Side-chain choices for a minibinder against a Hint domain protein

A leucine on one strand of the target, a Hedgehog/Intein (Hint) domain-containing protein from Sphingomonadaceae, lies amid side chains from the second and third helices of an 86-residue minibinder. Nothing here is measured experimentally: structures and binding effects are both computational predictions.

Target sequence: MIGHHIIDIDGCLRATNHSSVSAEDILALGGLATRNLEVWLEIYGESWLLGPLDRVELDADTVAFFRTRAVTPVGFAFNRAERTTIALAA

Starting binder: MTDKEIGERLAELEGELAAAMQELLDYKRAHGKKAPYNAVNARRRKVANAYKRVLDHRAENGLYDWKIYFGMFDFVNDFFRAVAAL

A model of the two together, with the target as the first chain:
Amino acid sequence: MIGHHIIDIDGCLRATNHSSVSAEDILALGGLATRNLEVWLEIYGESWLLGPLDRVELDADTVAFFRTRAVTPVGFAFNRAERTTIALAA
Amino acid sequence: MTDKEIGERLAELEGELAAAMQELLDYKRAHGKKAPYNAVNARRRKVANAYKRVLDHRAENGLYDWKIYFGMFDFVNDFFRAVAAL
């Protein structure tokens, strides 16, 4: 049966029946789970880097857009101890 | 909703999808590789959302067939790939 939500990952639409997704979930849905990639949520010309504890609540009426990028090899990464939930409902 | 009303709404939604696709195609043809990422992406969002409305209408009204679903899903992704190549 088709997924309840449609998302875009790097220009390719995919379906999911989950209403809440993490960066790890996005990589798995994109077939990229074994890659060292970071995930960005794209909103109206702004991009939000998803930390390991962040979640995005998908809106049933709209498509959420995600983009992956290689993690910088020299990067100093801030990992938030606190979870951020991003709701996409209008 | 009657069968006639379902068909008329479907035609309207498919027209909106086609219009969104044409707008993105026209924009990318006009700007090529210099097209601003956010402007292209905004138009892709309109296509994706219009596509979802078509699928939702079909599913809600018994017009859904898994072969048609896969065909339409692949169709939009193929369109996005073609636009990206411009």
């Amino acid at each position: 049966m088709i997924g309840h939500h449609i998302i875009d990952i790097d220009g390719c639409l995919r379906a999911t029946n989950h209403s809440s997704v993490s960066a790890e979930d996005i990589l798995a849905l994109g077939g990229l789970a074994t890659r060292n990639l970071e995930v960005w949520l794209e909103i109206y010309g702004e991009s939000w880097l998803l930390g390991p504890l962040d979640r995005v609540e998908l809106d049933a009426d709209t498509v959420a857009f995600f983009r992956t990028r290689a993690v910088t090899p020299v990067g100093f990464a801030f990992n938030r101890a606190e979870r951020t939930t991003i709701a996409l409902a209008a | 909703m009657t069968d006639k009303e379902i068909g008329e709404r479907l035609a309207e939604l498919e027209g909106e999808l086609a219009a969104a696709m044409q707008e993105l195609l026209d924009y990318k043809r006009a700007h090529g590789k210099k097209a601003p990422y956010n402007a292209v992406n905004a138009r892709r969002r309109k296509v994706a959302n219009a596509y979802k409305r078509v699928l939702d209408h079909r599913a809600e009204n018994g017009l859904y067939d898994w072969k048609i679903y896969f065909g339409m899903f692949d169709f939009v992704n193929d369109f996005f790939r073609a636009v990206a190549a411009l």

Each candidate makes one edit to the reference, the best binder so far, which is initially the starting sequence.

Binder Ala48, in helix 2, rests against target Val63 and Phe65. Would you expect Ala48Arg to push affinity up or down? Down, by prediction. The candidate has no reliable bound structure, but a long, charged side chain plausibly fits this hydrophobic patch poorly.

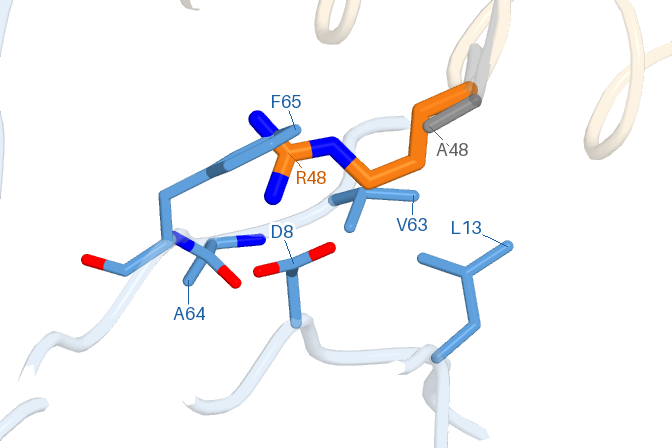
Ala48Arg is laid onto the reference pose near target Val63 and Phe65, with the old side chain gray, the new one orange and target residues blue. These views use one predicted model apiece and draw its polar contacts as dashes; only those that persist from model to model count as bonds in the text.

Leu55, also in binder helix 2, only grazes target Ile6. Does Leu55Gln improve binding? No, it is predicted to be roughly neutral, so the reference stands. Glutamine makes no lasting contact, suggesting that the original touch contributes little.

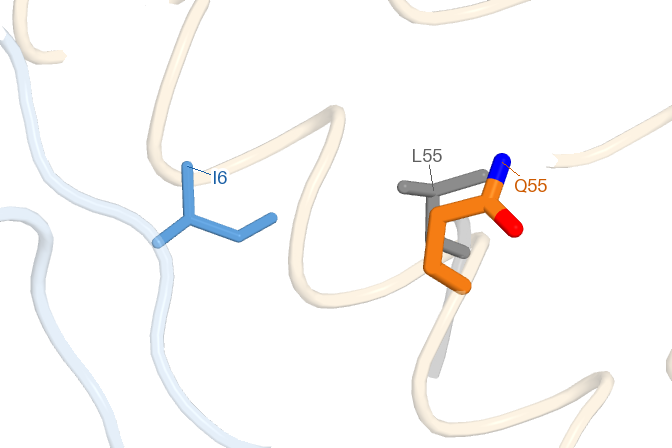
Leu55Gln is shown with target Ile6.

In helix 3, binder Asn77 lies against target Cys12 and Leu13 and hydrogen-bonds to the Leu13 backbone. Does Asn77Met strengthen the binder's hold? No, predicted binding gets weaker. Its placement is uncertain, but methionine lacks the amide that probably secures this backbone bond.

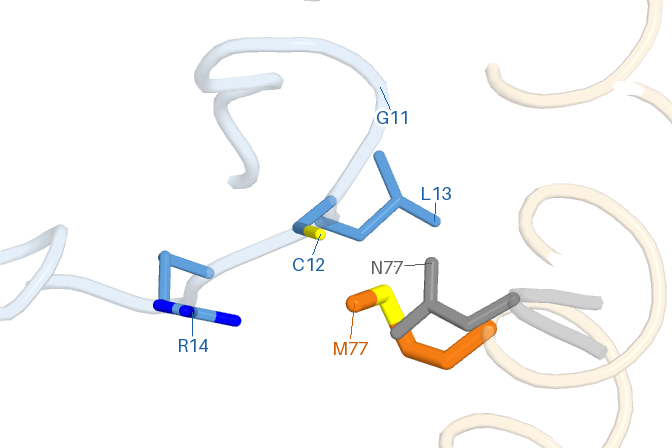
Asn77Met is shown with target Cys12 and Leu13.

Would Ala48Leu, at the binder alanine facing target Val63 and Phe65, be a step backward? Yes, computed binding worsens, and no dependable pose emerges. Since both charged and hydrophobic replacements do worse, limited room is the likely problem.

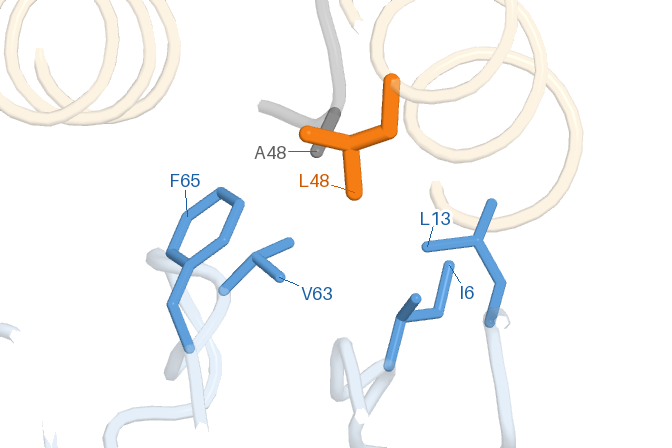
Ala48Leu appears among target Ile6, Leu13, Val63 and Phe65.

Binder Phe73, in helix 3, contacts target Ile6, Leu13 and Arg14. Which way does Phe73Trp move affinity? Downward, in the prediction. The new contacts cannot be assigned with confidence, though the larger indole ring may crowd the site.

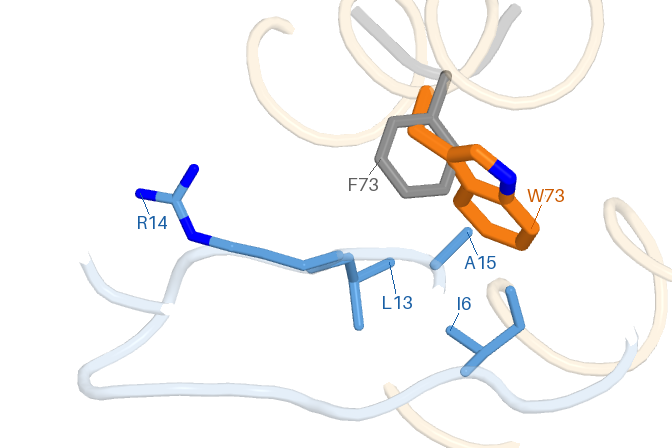
Phe73Trp appears beside target Ile6, Leu13, Arg14 and Ala15.

Tyr64, in a binder loop, brushes target Ile2. Does Tyr64Trp improve binding? No, the computed effect is about neutral, and tyrosine stays. Tryptophan finds no steady partner, as might be expected at the edge of an interface.

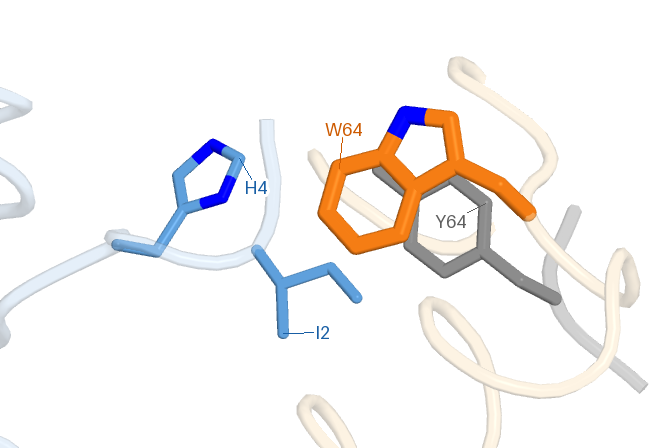
Tyr64Trp is shown with target Ile2 and His4.

Binder Phe80, in helix 3, leans on target Leu13. Does Phe80Leu tighten the binder's grip? No, modelled binding weakens. The bound arrangement is unresolved, but the smaller side chain may fail to cover Leu13 as the ring does.

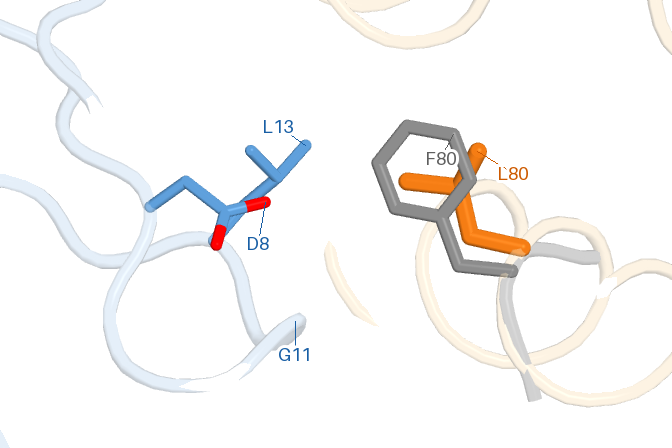
Phe80Leu is shown with target Asp8, Gly11 and Leu13.

Would Phe80Ile, replacing the same ring against target Leu13, set the binder back? Yes, predicted binding worsens, again without a trustworthy pose. Both aliphatic replacements do worse, so phenylalanine's size or flat shape probably matters beyond its hydrophobicity.

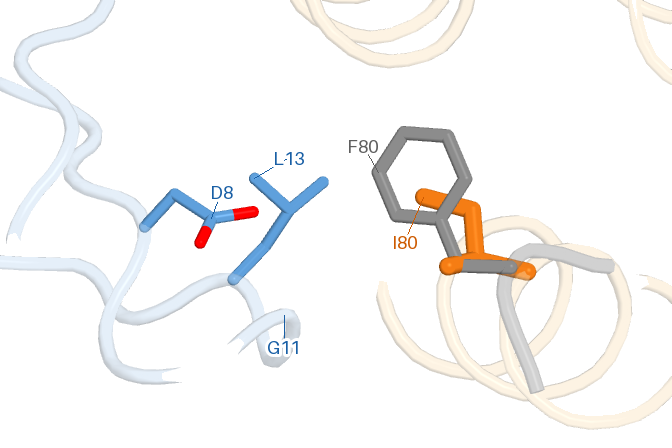
Phe80Ile is shown with target Asp8, Gly11 and Leu13.

Binder Tyr51 meets target Leu13 from helix 2. Do you think Tyr51Glu raises or lowers affinity? Neither, it seems from the prediction, and the reference is unchanged. Glutamate hardly reaches Leu13, while binder Lys52 gains contact with target Ala60 and binder Tyr69 hydrogen-bonds to the target's Gly3 backbone. The ring may be dispensable, or these gains may offset its loss.

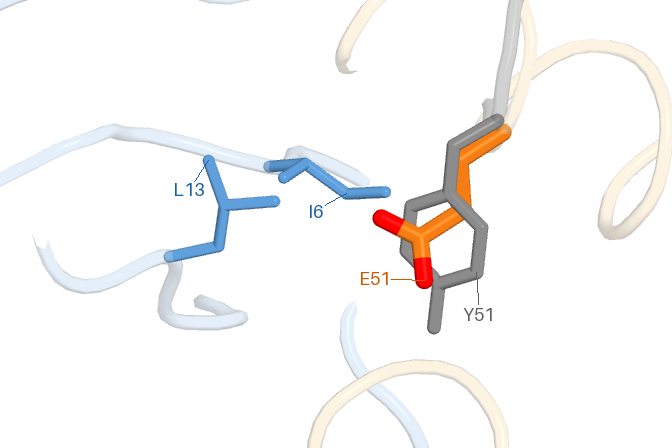
Tyr51Glu appears beside target Ile6 and Leu13.

Binder Lys52, in helix 2, lies along target Ile6 and hydrogen-bonds to the backbone of target Ala60. Does Lys52Phe strengthen the hold? No, computed binding is weaker. The geometry is uncertain, but a phenyl ring cannot donate lysine's hydrogen bond, which may explain the loss.

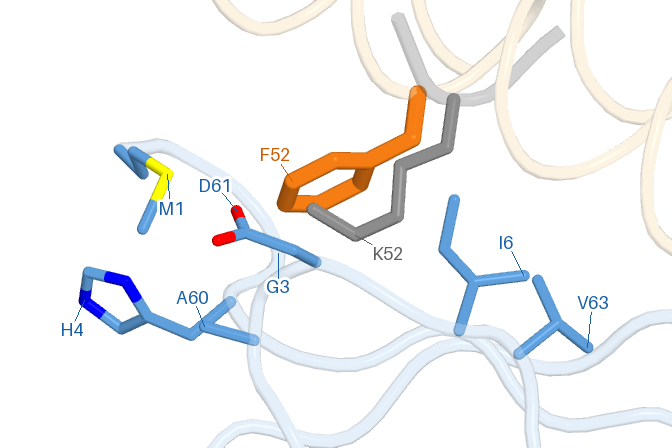
Lys52Phe appears among target His4, Ile6, Ala60 and Val63.

Would Asn77Glu, at the binder residue bonded to the backbone of target Leu13, be a step backward? Yes, predicted binding worsens, with no reliable pose. Like methionine, glutamate normally has no side-chain hydrogen-bond donor, so both results point toward a need for asparagine's amide.

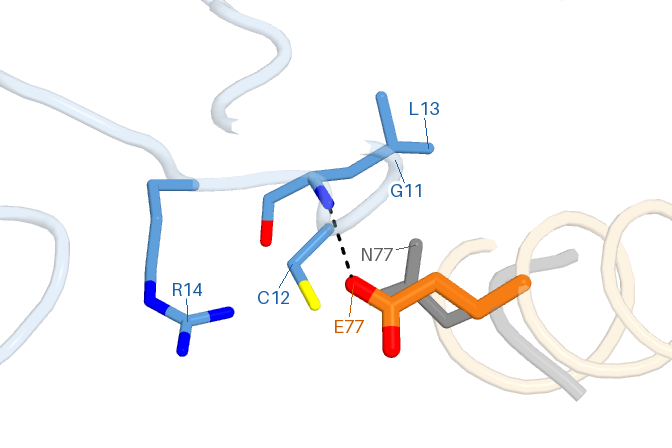
Asn77Glu is shown with target Cys12 and Leu13.

Tyr51Leu replaces the binder tyrosine resting on target Leu13. Does it push affinity up or down? Up, by prediction, and this candidate becomes the reference. Leucine itself only skims Leu13. Binder Lys52 gains a hydrogen bond to the target's His4 backbone and binder Tyr69 meets target Ala15, while binder Val76 loses contact with Leu13. A compact hydrophobic residue may let the helices settle better than tyrosine or glutamate does, although its own contacts do not explain the gain.

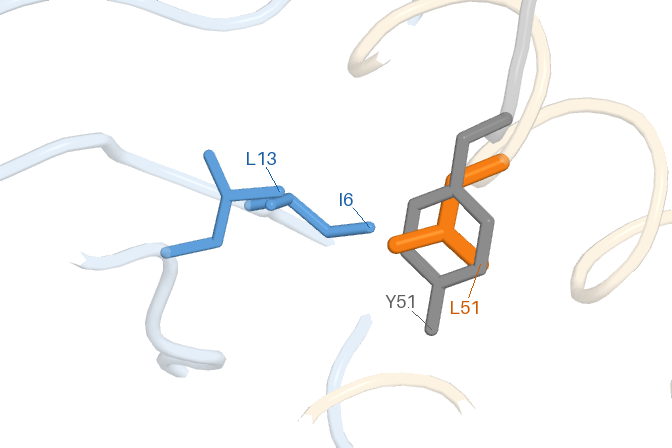
Tyr51Leu appears beside target Ile6 and Leu13.

In the new reference, binder Asn41 in helix 2 hydrogen-bonds to target Glu42. Does Asn41Gln improve binding? Yes, the predicted gain is large, and the edit joins Tyr51Leu in the reference. Glutamine keeps the Glu42 bond, while binder Arg44 now touches target Gly11 and hydrogen-bonds to its backbone. The extra methylene may preserve one polar link while giving the neighboring arginine a better approach.

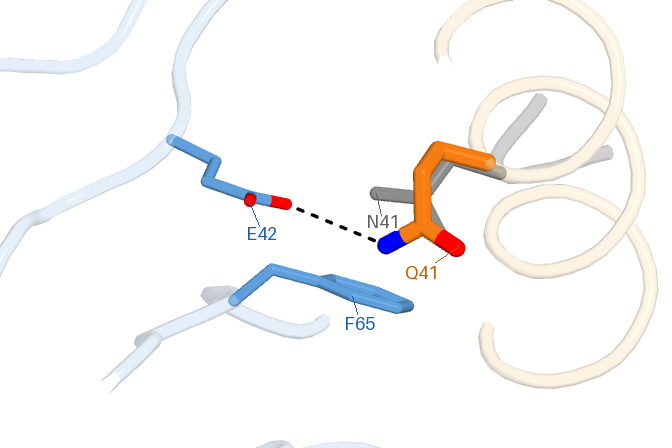
Asn41Gln is shown with target Glu42 and Phe65.

Binder Tyr37, in helix 2, now presses against target Glu42 and hydrogen-bonds to it. Does Tyr37Leu strengthen the binder's hold? No, modelled binding gets far weaker. Leucine has no stable target contact, and binder Arg44, Ala48 and Asn49 lose their packing against target Gly11, Phe65 and Thr62, respectively. Tyrosine's reach and hydroxyl probably help seat the whole helix.

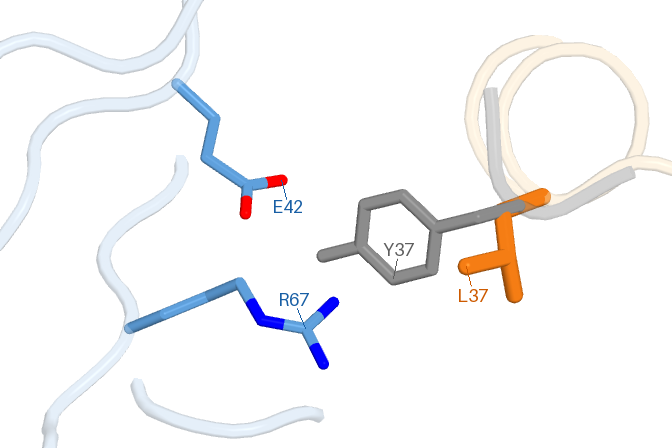
Tyr37Leu is shown with target Glu42 and Arg67.

Binder Arg44, in helix 2, forms a salt bridge with target Asp8, bonds to the Gly11 backbone and lies against Gly11 and Phe65. Would Arg44Met be a setback? Yes, computed binding worsens. Methionine retains only the Phe65 contact. Binder Gln41 also reaches Phe65, but binder Lys52 and Tyr69 lose their bonds to the target backbone at His4 and Gly3. Hydrophobic contact apparently cannot replace arginine's charged tip.

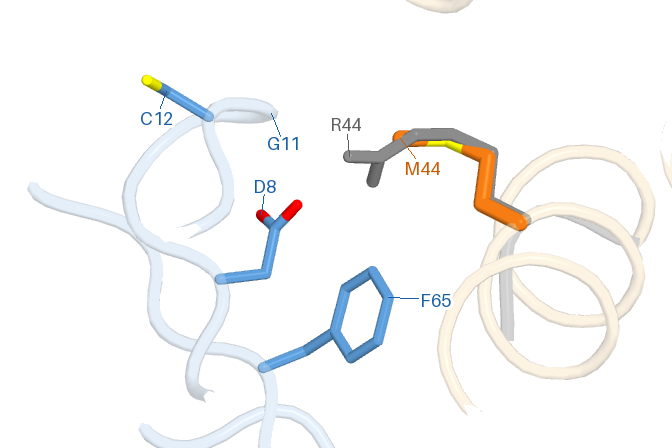
Arg44Met appears among target Asp8, Gly11 and Phe65.

Arg44Val replaces that same binder arginine spanning target Asp8, Gly11 and Phe65. Would you guess that affinity rises or falls? It is predicted to fall sharply. No convincing pose emerges, but valine lacks the charge and may be too short even for the Phe65 contact that methionine keeps.

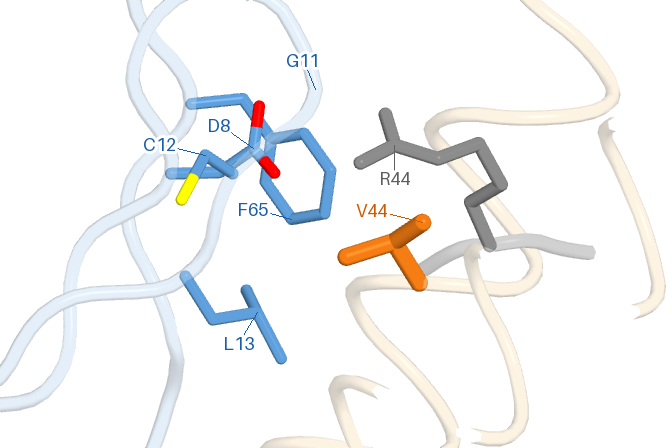
Arg44Val is laid onto the reference pose near target Asp8, Gly11 and Phe65.

Binder Phe73 now touches target Ile6, Leu13, Arg14 and Ala15. Does Phe73Ile improve binding? Yes, in the prediction, and the edit is kept. Isoleucine contacts only Ile6 and Leu13. Given the loss with tryptophan, a compact fit against these hydrophobic residues seems more valuable than a broad footprint.

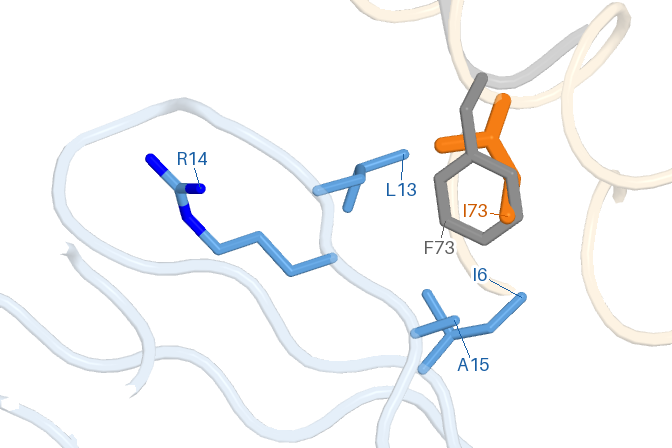
Phe73Ile appears beside target Ile6, Leu13, Arg14 and Ala15.

The best design overall carries Asn41Gln, Tyr51Leu and Phe73Ile. Its interface is confidently modelled, and its predicted binding is far better than that of the starting binder.

Final sequence: MTDKEIGERLAELEGELAAAMQELLDYKRAHGKKAPYNAVQARRRKVANALKRVLDHRAENGLYDWKIYFGMIDFVNDFFRAVAAL

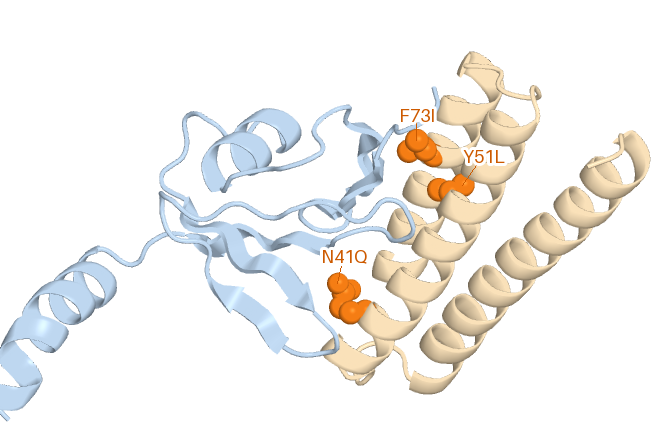
The whole final complex is shown with the target pale blue, the binder pale orange and the side chains that differ from the start as orange spheres.

The predictions favor a binder that covers the target's hydrophobic Ile6, Leu13, Val63 and Phe65 and makes polar links around them. On binder helix 2, they favor Tyr37 hydrogen-bonding to target Glu42 and Arg67, the longer amide of Gln41 reaching Glu42, and positively charged Arg44 pairing with target Asp8. Binder position 48 does best small, position 51 as leucine, and position 52 as a lysine that can bond to the target backbone. Binder Arg45 and Asn49 also bond to that backbone, though no edit tests them.

On binder helix 3, the predictions favor compact, hydrophobic Ile73, the amide of Asn77 and the aromatic ring of Phe80, all gathered around target Leu13. The edits tried at binder positions 55 and 64 make little difference. What the predictions advise against is adding bulk at 48 or 73, trading the ring at 80 for a smaller aliphatic group, and removing the hydrogen-bond donors at 37, 44, 52 or 77.